Engineer: The target is Exig_2346, an uncharacterized methyltransferase from Exiguobacterium sibiricum. The site spans its N-terminal helical region and neighbouring helices and loops, and the design is a 67-residue minibinder.

Target sequence, possibly one domain of the protein: MTVRFMDVFTEWASTYDDTVTGHDPEYKEVFRRYEEILDTVATKAISPVVEFGAGTGNLTQRLLDRHQDVLAVEPSPEMREILIDKIPTLPVQDGHFLSFTADHAKSFVSTYAFHHLTDEEKGEAVDLMAQILPQDGKIVYADTMFVSEEARLQTIAEAKAQGFNGLAEDLEREFYPLIPVMEQIFASRGFDVTFTQYNHFVWLVEAEKMGE

Starting binder: QNFFFFFMNRKDLFAFFLYRLLRFLDERGASDERLREGARRFFEYFEQFRGGFTEEDYEEFVRDFLQ

In silico complex, binder last:
């Protein structure tokens, strides 16, 4: 067997059941309705699909269960190996939002990943996707975002008050955008965009490329 | 970096670091018994964290395990 450690990996990875770990009080609300969020993104995708930040394939599996044609774009060699072991026929590319190759895509999807890009970088990513998408092509993603700077500051203060210091530090460090900024990014690039809130943190974004 | 330490659920976060650990040990010729010991001890270590598990926490585990 060429990957002996994968037997040990599979055994112990399955031991960490979501039901045992799903009660993390710090991130409980961030992941509230997580399954529903993934299912909704997968339902709204249109093949061929490019998925950014596929991770261990939670969204990927839902796309495949719906018979979508998926290219997984994943910068982590560890995650790519997990994906390939889990789904041997899945096309997986080493890349990310700002560095990928796709000849055709009718939709781009991502969950819990876009906040790593600054607002300027998010705009660049949307430019790249728009160049590939046909008329009526889509970008569908879910991530933490805020209706206003006041809401962001209040949410950070609430996390600190609850003793959720890891969450508070994360919210301060990462580039979680303001919804008006994201609306401007999509609208200025020819997309019709809608925002649907799923929990206190996470919104689902559906952007459709409009004709000229 | 556009990676997975951010909002991976705990299952994915555990899987990411467990994979890294086992690959690291396997590349250095660890026996099956040593791999299983590494996995068990890492699971117990990871369970001590309520959230915010970091690469620094992982590196500390590896240093202690290799002693």

Analyst: Every structure and binding outcome here is computed, and none is measured.

Engineer: What does G52P do in the binder?

Analyst: Predicted affinity stays about level, so the starting design remains the running best. The loop glycine has no lasting contact, whereas proline rests against target G166. Binder R10 meanwhile loses its hydrogen bond to target Y16, and the gain and loss may cancel.

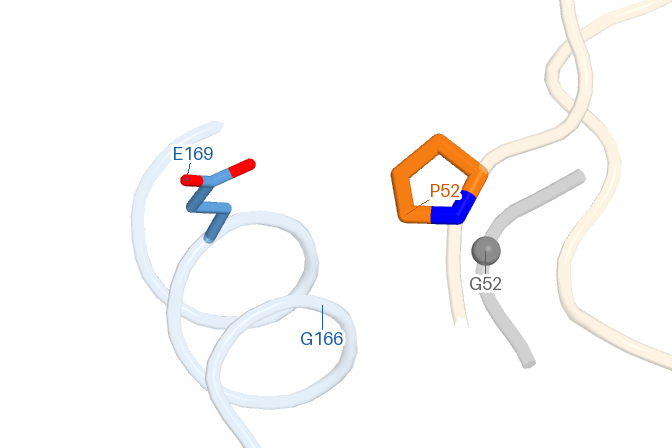
G52P beside target G166 and E169, with the old side chain in gray, the new one in orange and target residues in blue. Throughout, dashed lines are the polar contacts of just the one model drawn; the text counts only contacts that most of the models share.

Engineer: And Y19F, in helix 2?

Analyst: This mutant is predicted to bind about as tightly, and the edit is not kept. Either ring nestles among target F5, M6, F9, E78, E81 and I82, which suggests that the tyrosine hydroxyl adds little.

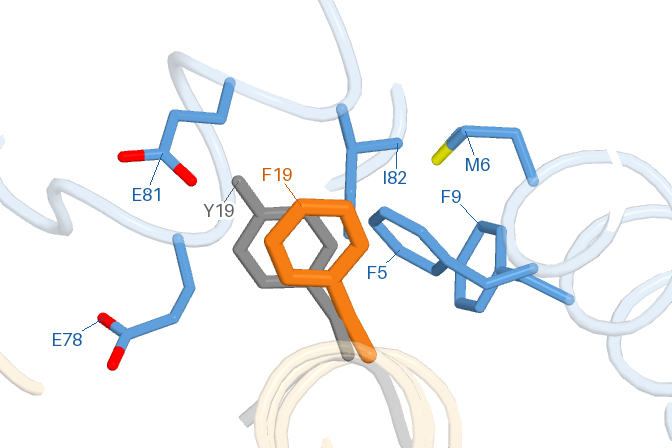
Y19F among target F5, M6, F9, E78, E81 and I82.

Engineer: How about F3E in helix 1 with D32E in helix 3?

Analyst: Predicted affinity hardly moves, so the running best stands. Neither side chain at binder position 3 holds a contact. The longer E32 still touches target R4 but lacks the aspartate's salt bridge. Elsewhere, binder K11 meets target F31, while binder D12 loses its hydrogen bond to target T56.

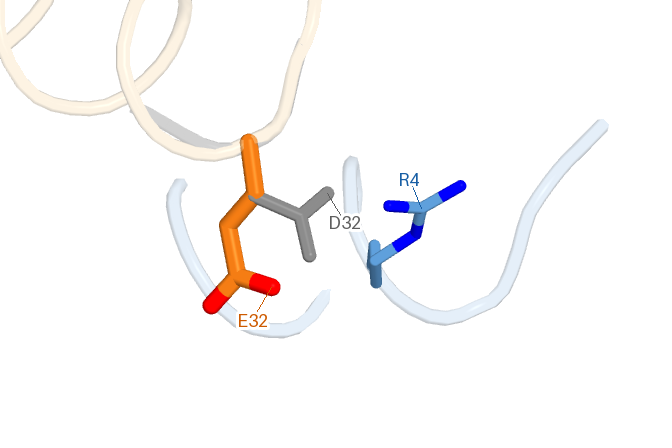
D32E near target R4, with the old binder superimposed on the new pose.

Engineer: What comes of F6I, in helix 1?

Analyst: There is no appreciable change in predicted binding, and the edit is dropped. Phenylalanine lies against target H116, which isoleucine only grazes, so that ring contact seems to contribute little.

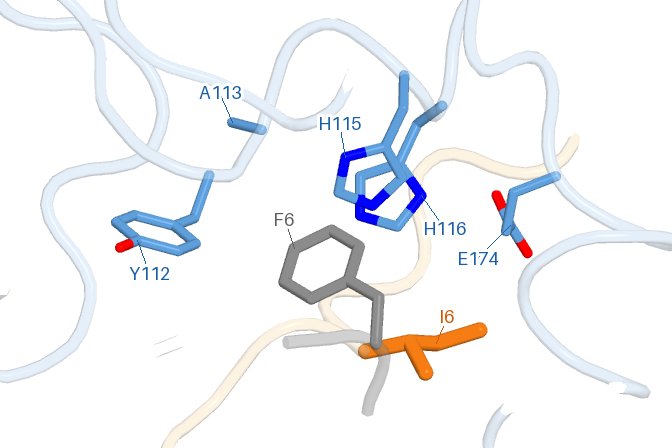
F6I with target Y112, A113, H115, H116 and E174.

Engineer: What about M8K, in the loop after helix 1, with E47M in helix 3?

Analyst: Predicted affinity decreases sharply, and both edits are discarded. In the running best, binder M8 only brushes target F31 and M79, and binder E47 only brushes target Y16. The mutant cannot be placed reliably, and such light contacts don't explain why. A lysine charge near hydrophobic residues could be costly, but neither edit is tested alone.

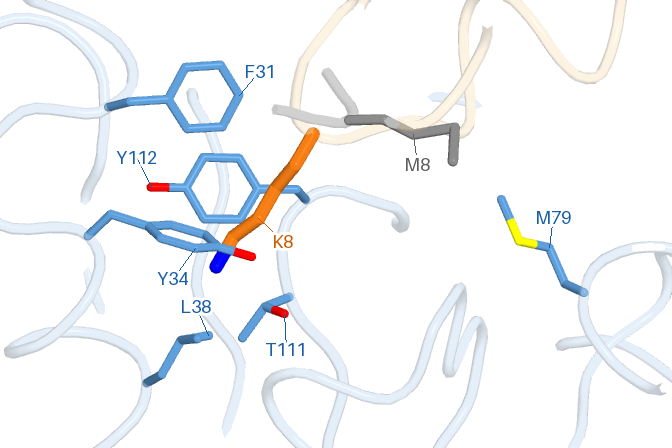
M8K overlaid on the earlier design's pose, with target F31, Y34, L38, M79, T111 and Y112.

Engineer: And R40M, in helix 3?

Analyst: The two are predicted to bind similarly, so arginine stays. Both side chains lie against target W12. Arginine has a hydrocarbon stretch below its charged tip, and methionine can probably offer the ring a comparable surface.

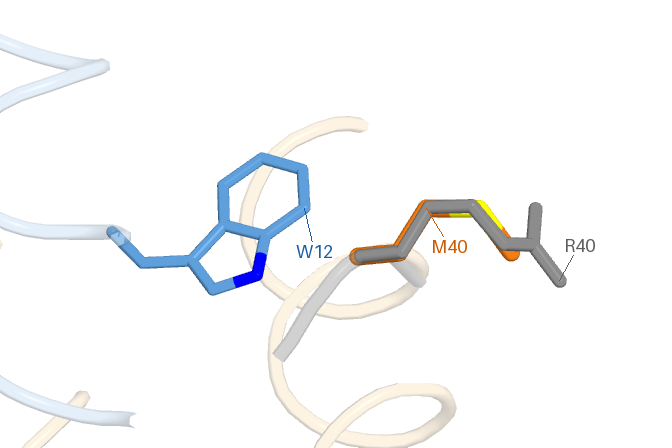
R40M next to target W12.

Engineer: How do L18I and L22V fare together in helix 2?

Analyst: The mutant is predicted to bind more weakly, so both leucines stay. Binder L18 touches target F9 and W12, but isoleucine keeps only F9, and binder F14 now meets W12. Valine at 22 retains the leucine's neighbours, target F5, V8 and F9. Both replacements branch close to the backbone, which suits a helix less well, and valine is shorter. They may fit this hydrophobic surface less snugly, though their effects can't be separated.

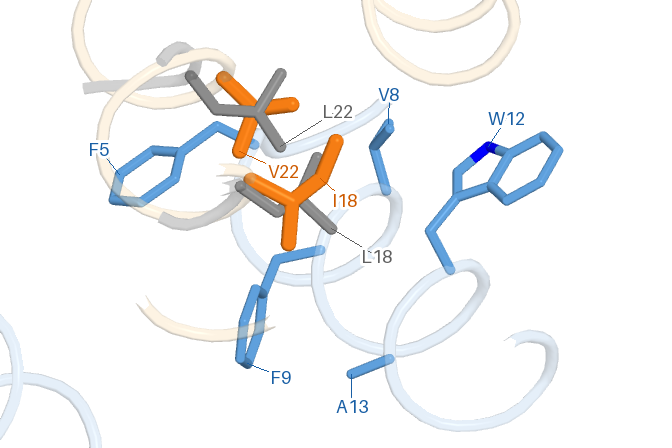
L18I and L22V with target F5, V8, F9, W12 and A13.

Engineer: What happens with F6R and D32E?

Analyst: Predicted affinity increases, and this mutant becomes the running best. Where phenylalanine simply leaned on target H116, binder R6 makes backbone-involving hydrogen bonds with it and a salt bridge to target E121. Position 32 gives up its packing and salt bridge with target R4.

Binder F4, R10 and K11 also gain contacts with target P77, Y27 and F31, respectively. Binder D12 loses its hydrogen bond to target T56, and binder F16 parts from target M79. The arginine's polar contacts are the likeliest source of the gain, but F6R is not isolated.

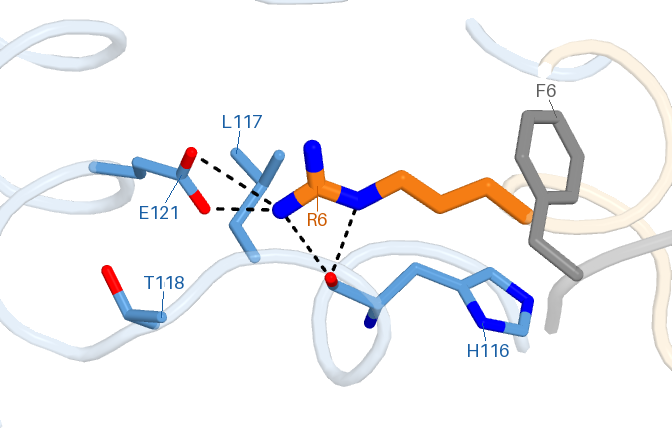
F6R with target H116, L117, T118 and E121, the old binder superimposed on the new pose.

Engineer: From there, what do L22E and E32L do?

Analyst: This mutant is predicted to bind far more weakly and is set aside. It has no dependable pose, so its contacts are unknown. In the running best, binder L22 sits against target F5, V8 and F9, while binder E32 has no stable partner. Burying a carboxylate in that oily patch is a plausible cause, although E32L may contribute.

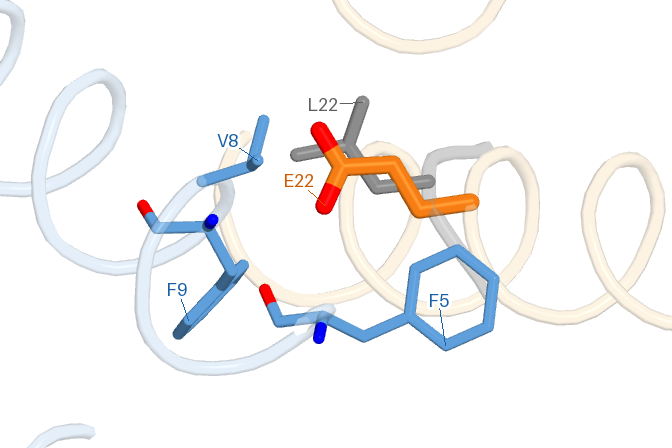
L22E with target F5, V8 and F9.

Engineer: And R23K, in helix 2?

Analyst: Predicted affinity is essentially unchanged, and arginine is retained. Lysine reproduces both the contact with target F5 and the salt bridge to target E81, so either long, positive side chain appears to serve.

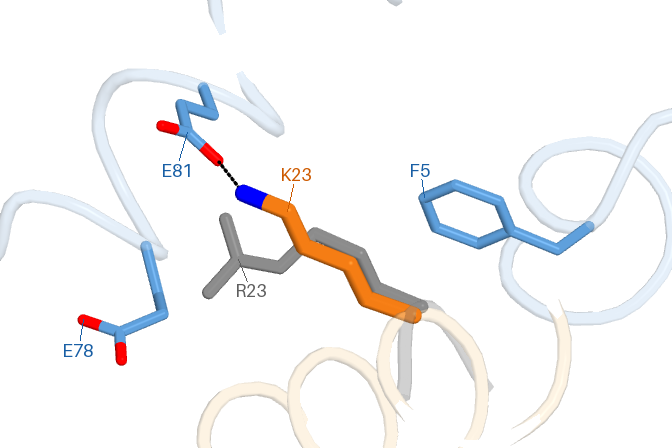
R23K near target F5, E78 and E81.

Engineer: How does F16Y, in the same helix, turn out?

Analyst: It is predicted to bind more tightly, making it the new running best. Both rings rest on target E78. Binder R20 trades its salt bridge with E78 for packing against it, binder L35 gains contact with target V8, and binder R10 leaves target Y27. A hydroxyl may suit the polar surroundings, but no new hydrogen bond appears, and the contacts don't clearly explain the gain.

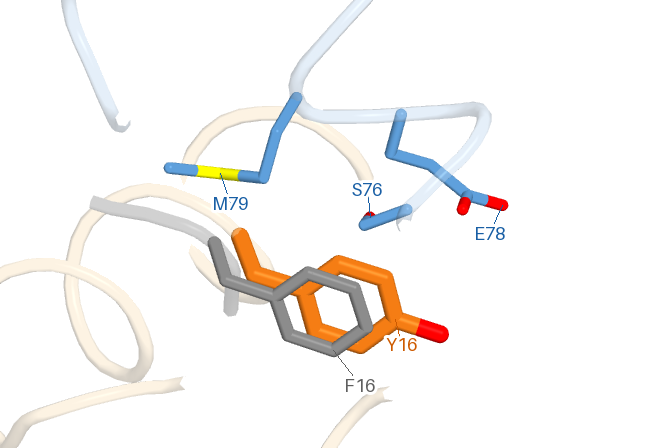
Binder F16Y beside target S76, E78 and M79.

Engineer: What about F14Y, also in helix 2?

Analyst: Predicted affinity decreases, so phenylalanine stays. Either ring touches target Y16, but binder A15 loses contact with target M79, and binder L35 with target V8. The added hydroxyl may be awkward to accommodate here, loosening the fit elsewhere.

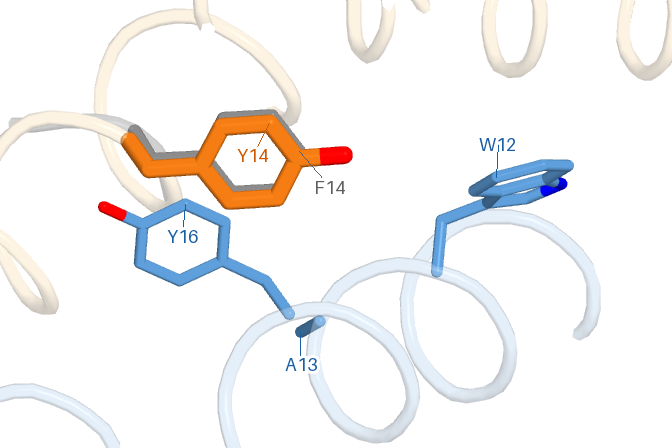
F14Y with target W12, A13 and Y16.

Engineer: And K11R together with Y19F?

Analyst: Predicted affinity increases, and both edits enter the running best. In helix 2, binder K11 already touches target Y16 and F31, forms a salt bridge with D17 and hydrogen-bonds to Y34. Arginine preserves all of that and adds packing against target V20, T21 and Y34, plausibly through its longer reach and broad, flat tip.

Binder F19 keeps the tyrosine's neighbours but loses a hydrogen bond to target E81. Since Y19F alone made little difference earlier, K11R is the probable contributor.

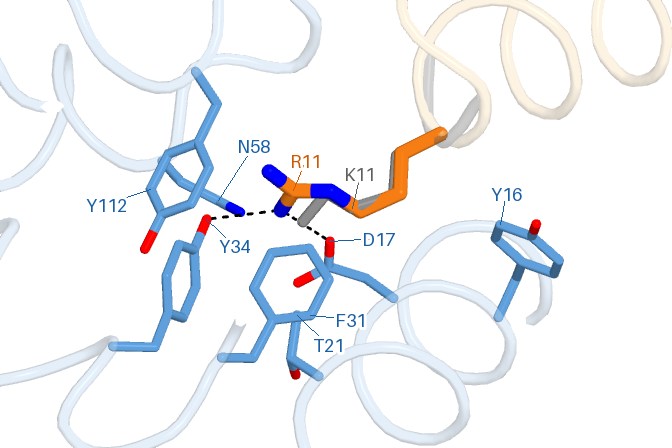
K11R among target Y16, D17, T21, F31, Y34, N58 and Y112.

Engineer: What is the effect of R6T with R50W, in the loop after helix 3?

Analyst: The mutant is predicted to bind much more weakly, and neither edit is kept. Threonine only skims target Y112 and H116, losing the arginine's hydrogen bonds to H116 and salt bridge to E121. Tryptophan lies against target H23, D24 and P25, forfeiting salt bridges to D24 and E26.

The binder also shifts. Its F7 moves from target P75 and H96 to F31, its N9 loses a hydrogen bond to the backbone of target Y112, and its D12 gains packing and a hydrogen bond with target T56. Removing charge pairs at separate places may unseat it, but the loss can't be assigned to either edit.

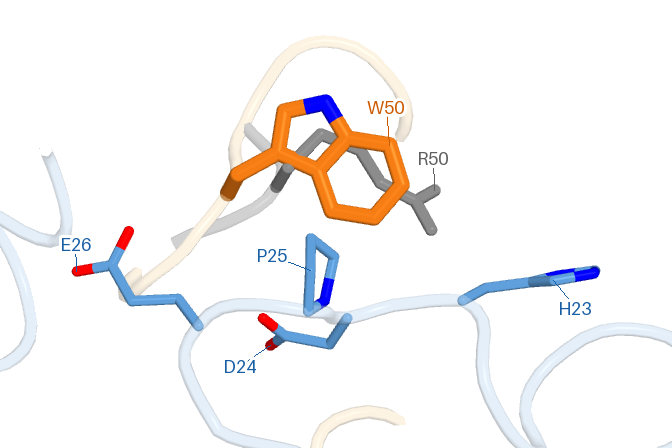
R50W with target H23, D24, P25 and E26, the old binder superimposed on the new pose.

Engineer: What does F19Y do?

Analyst: Predicted binding holds steady, so F19 remains. Both rings contact target F5, M6, F9, E78, E81 and I82. Restoring tyrosine while keeping binder R11 also isolates K11R as the source of that pair's gain.

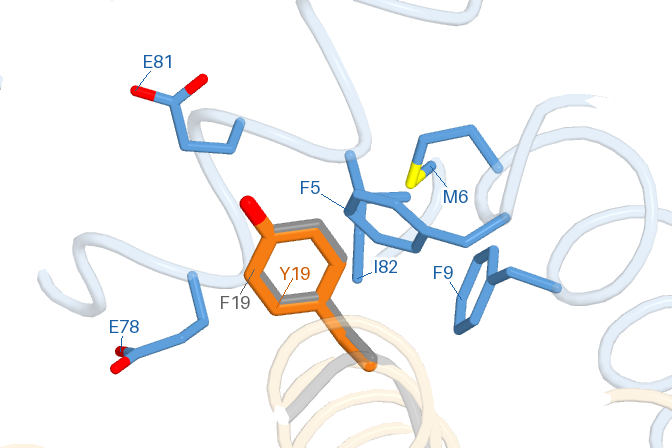
F19Y among target F5, M6, F9, E78, E81 and I82.

Engineer: Which design is best overall?

Analyst: The one carrying F6R, K11R, F16Y, Y19F and D32E. It is predicted to bind far more tightly than the start, with a confidently modelled interface.

Final binder: QNFFFRFMNRRDLFAYFLFRLLRFLDERGASEERLREGARRFFEYFEQFRGGFTEEDYEEFVRDFLQ

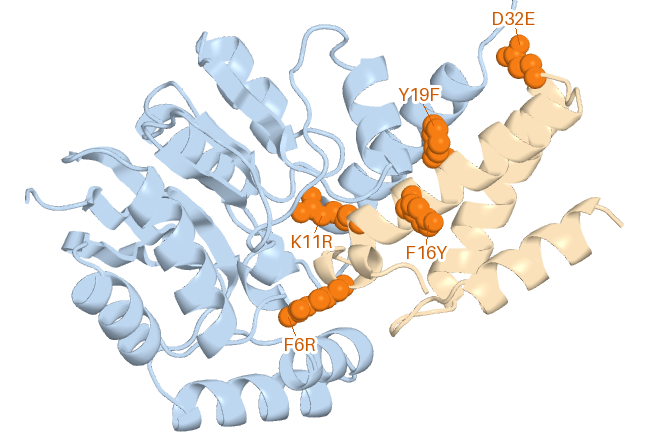
The whole final complex, with the target in pale blue, the binder in pale orange and side chains that differ from the start as orange spheres.

Engineer: So what does this target want from a binder?

Analyst: The predictions favor a hydrophobic face against target F5, V8, F9, W12 and Y16. On the binder, that means phenylalanine at 14, leucines at 18 and 22, and either phenylalanine or tyrosine at 19. Binder L35, A39, F43 and F46 extend this face, though no edit tests them.

Around it, they favor arginines facing acidic residues: binder R11 at target D17, R6 at target E121 and the H116 backbone, and R50 at target D24 and E26. The evidence is cleanest for R11, since the others gain or lose arginine only in paired edits. Tyrosine is preferred to phenylalanine at binder 16, beside target E78, while binder 23 tolerates lysine and 40 tolerates methionine.

The predictions argue against a hydroxyl on the binder's ring at 14. They also disfavor L18I with L22V, L22E with E32L, M8K with E47M, and R6T with R50W. On balance, they favor keeping the hydrophobic face snug and uncharged, with the surrounding arginines in place.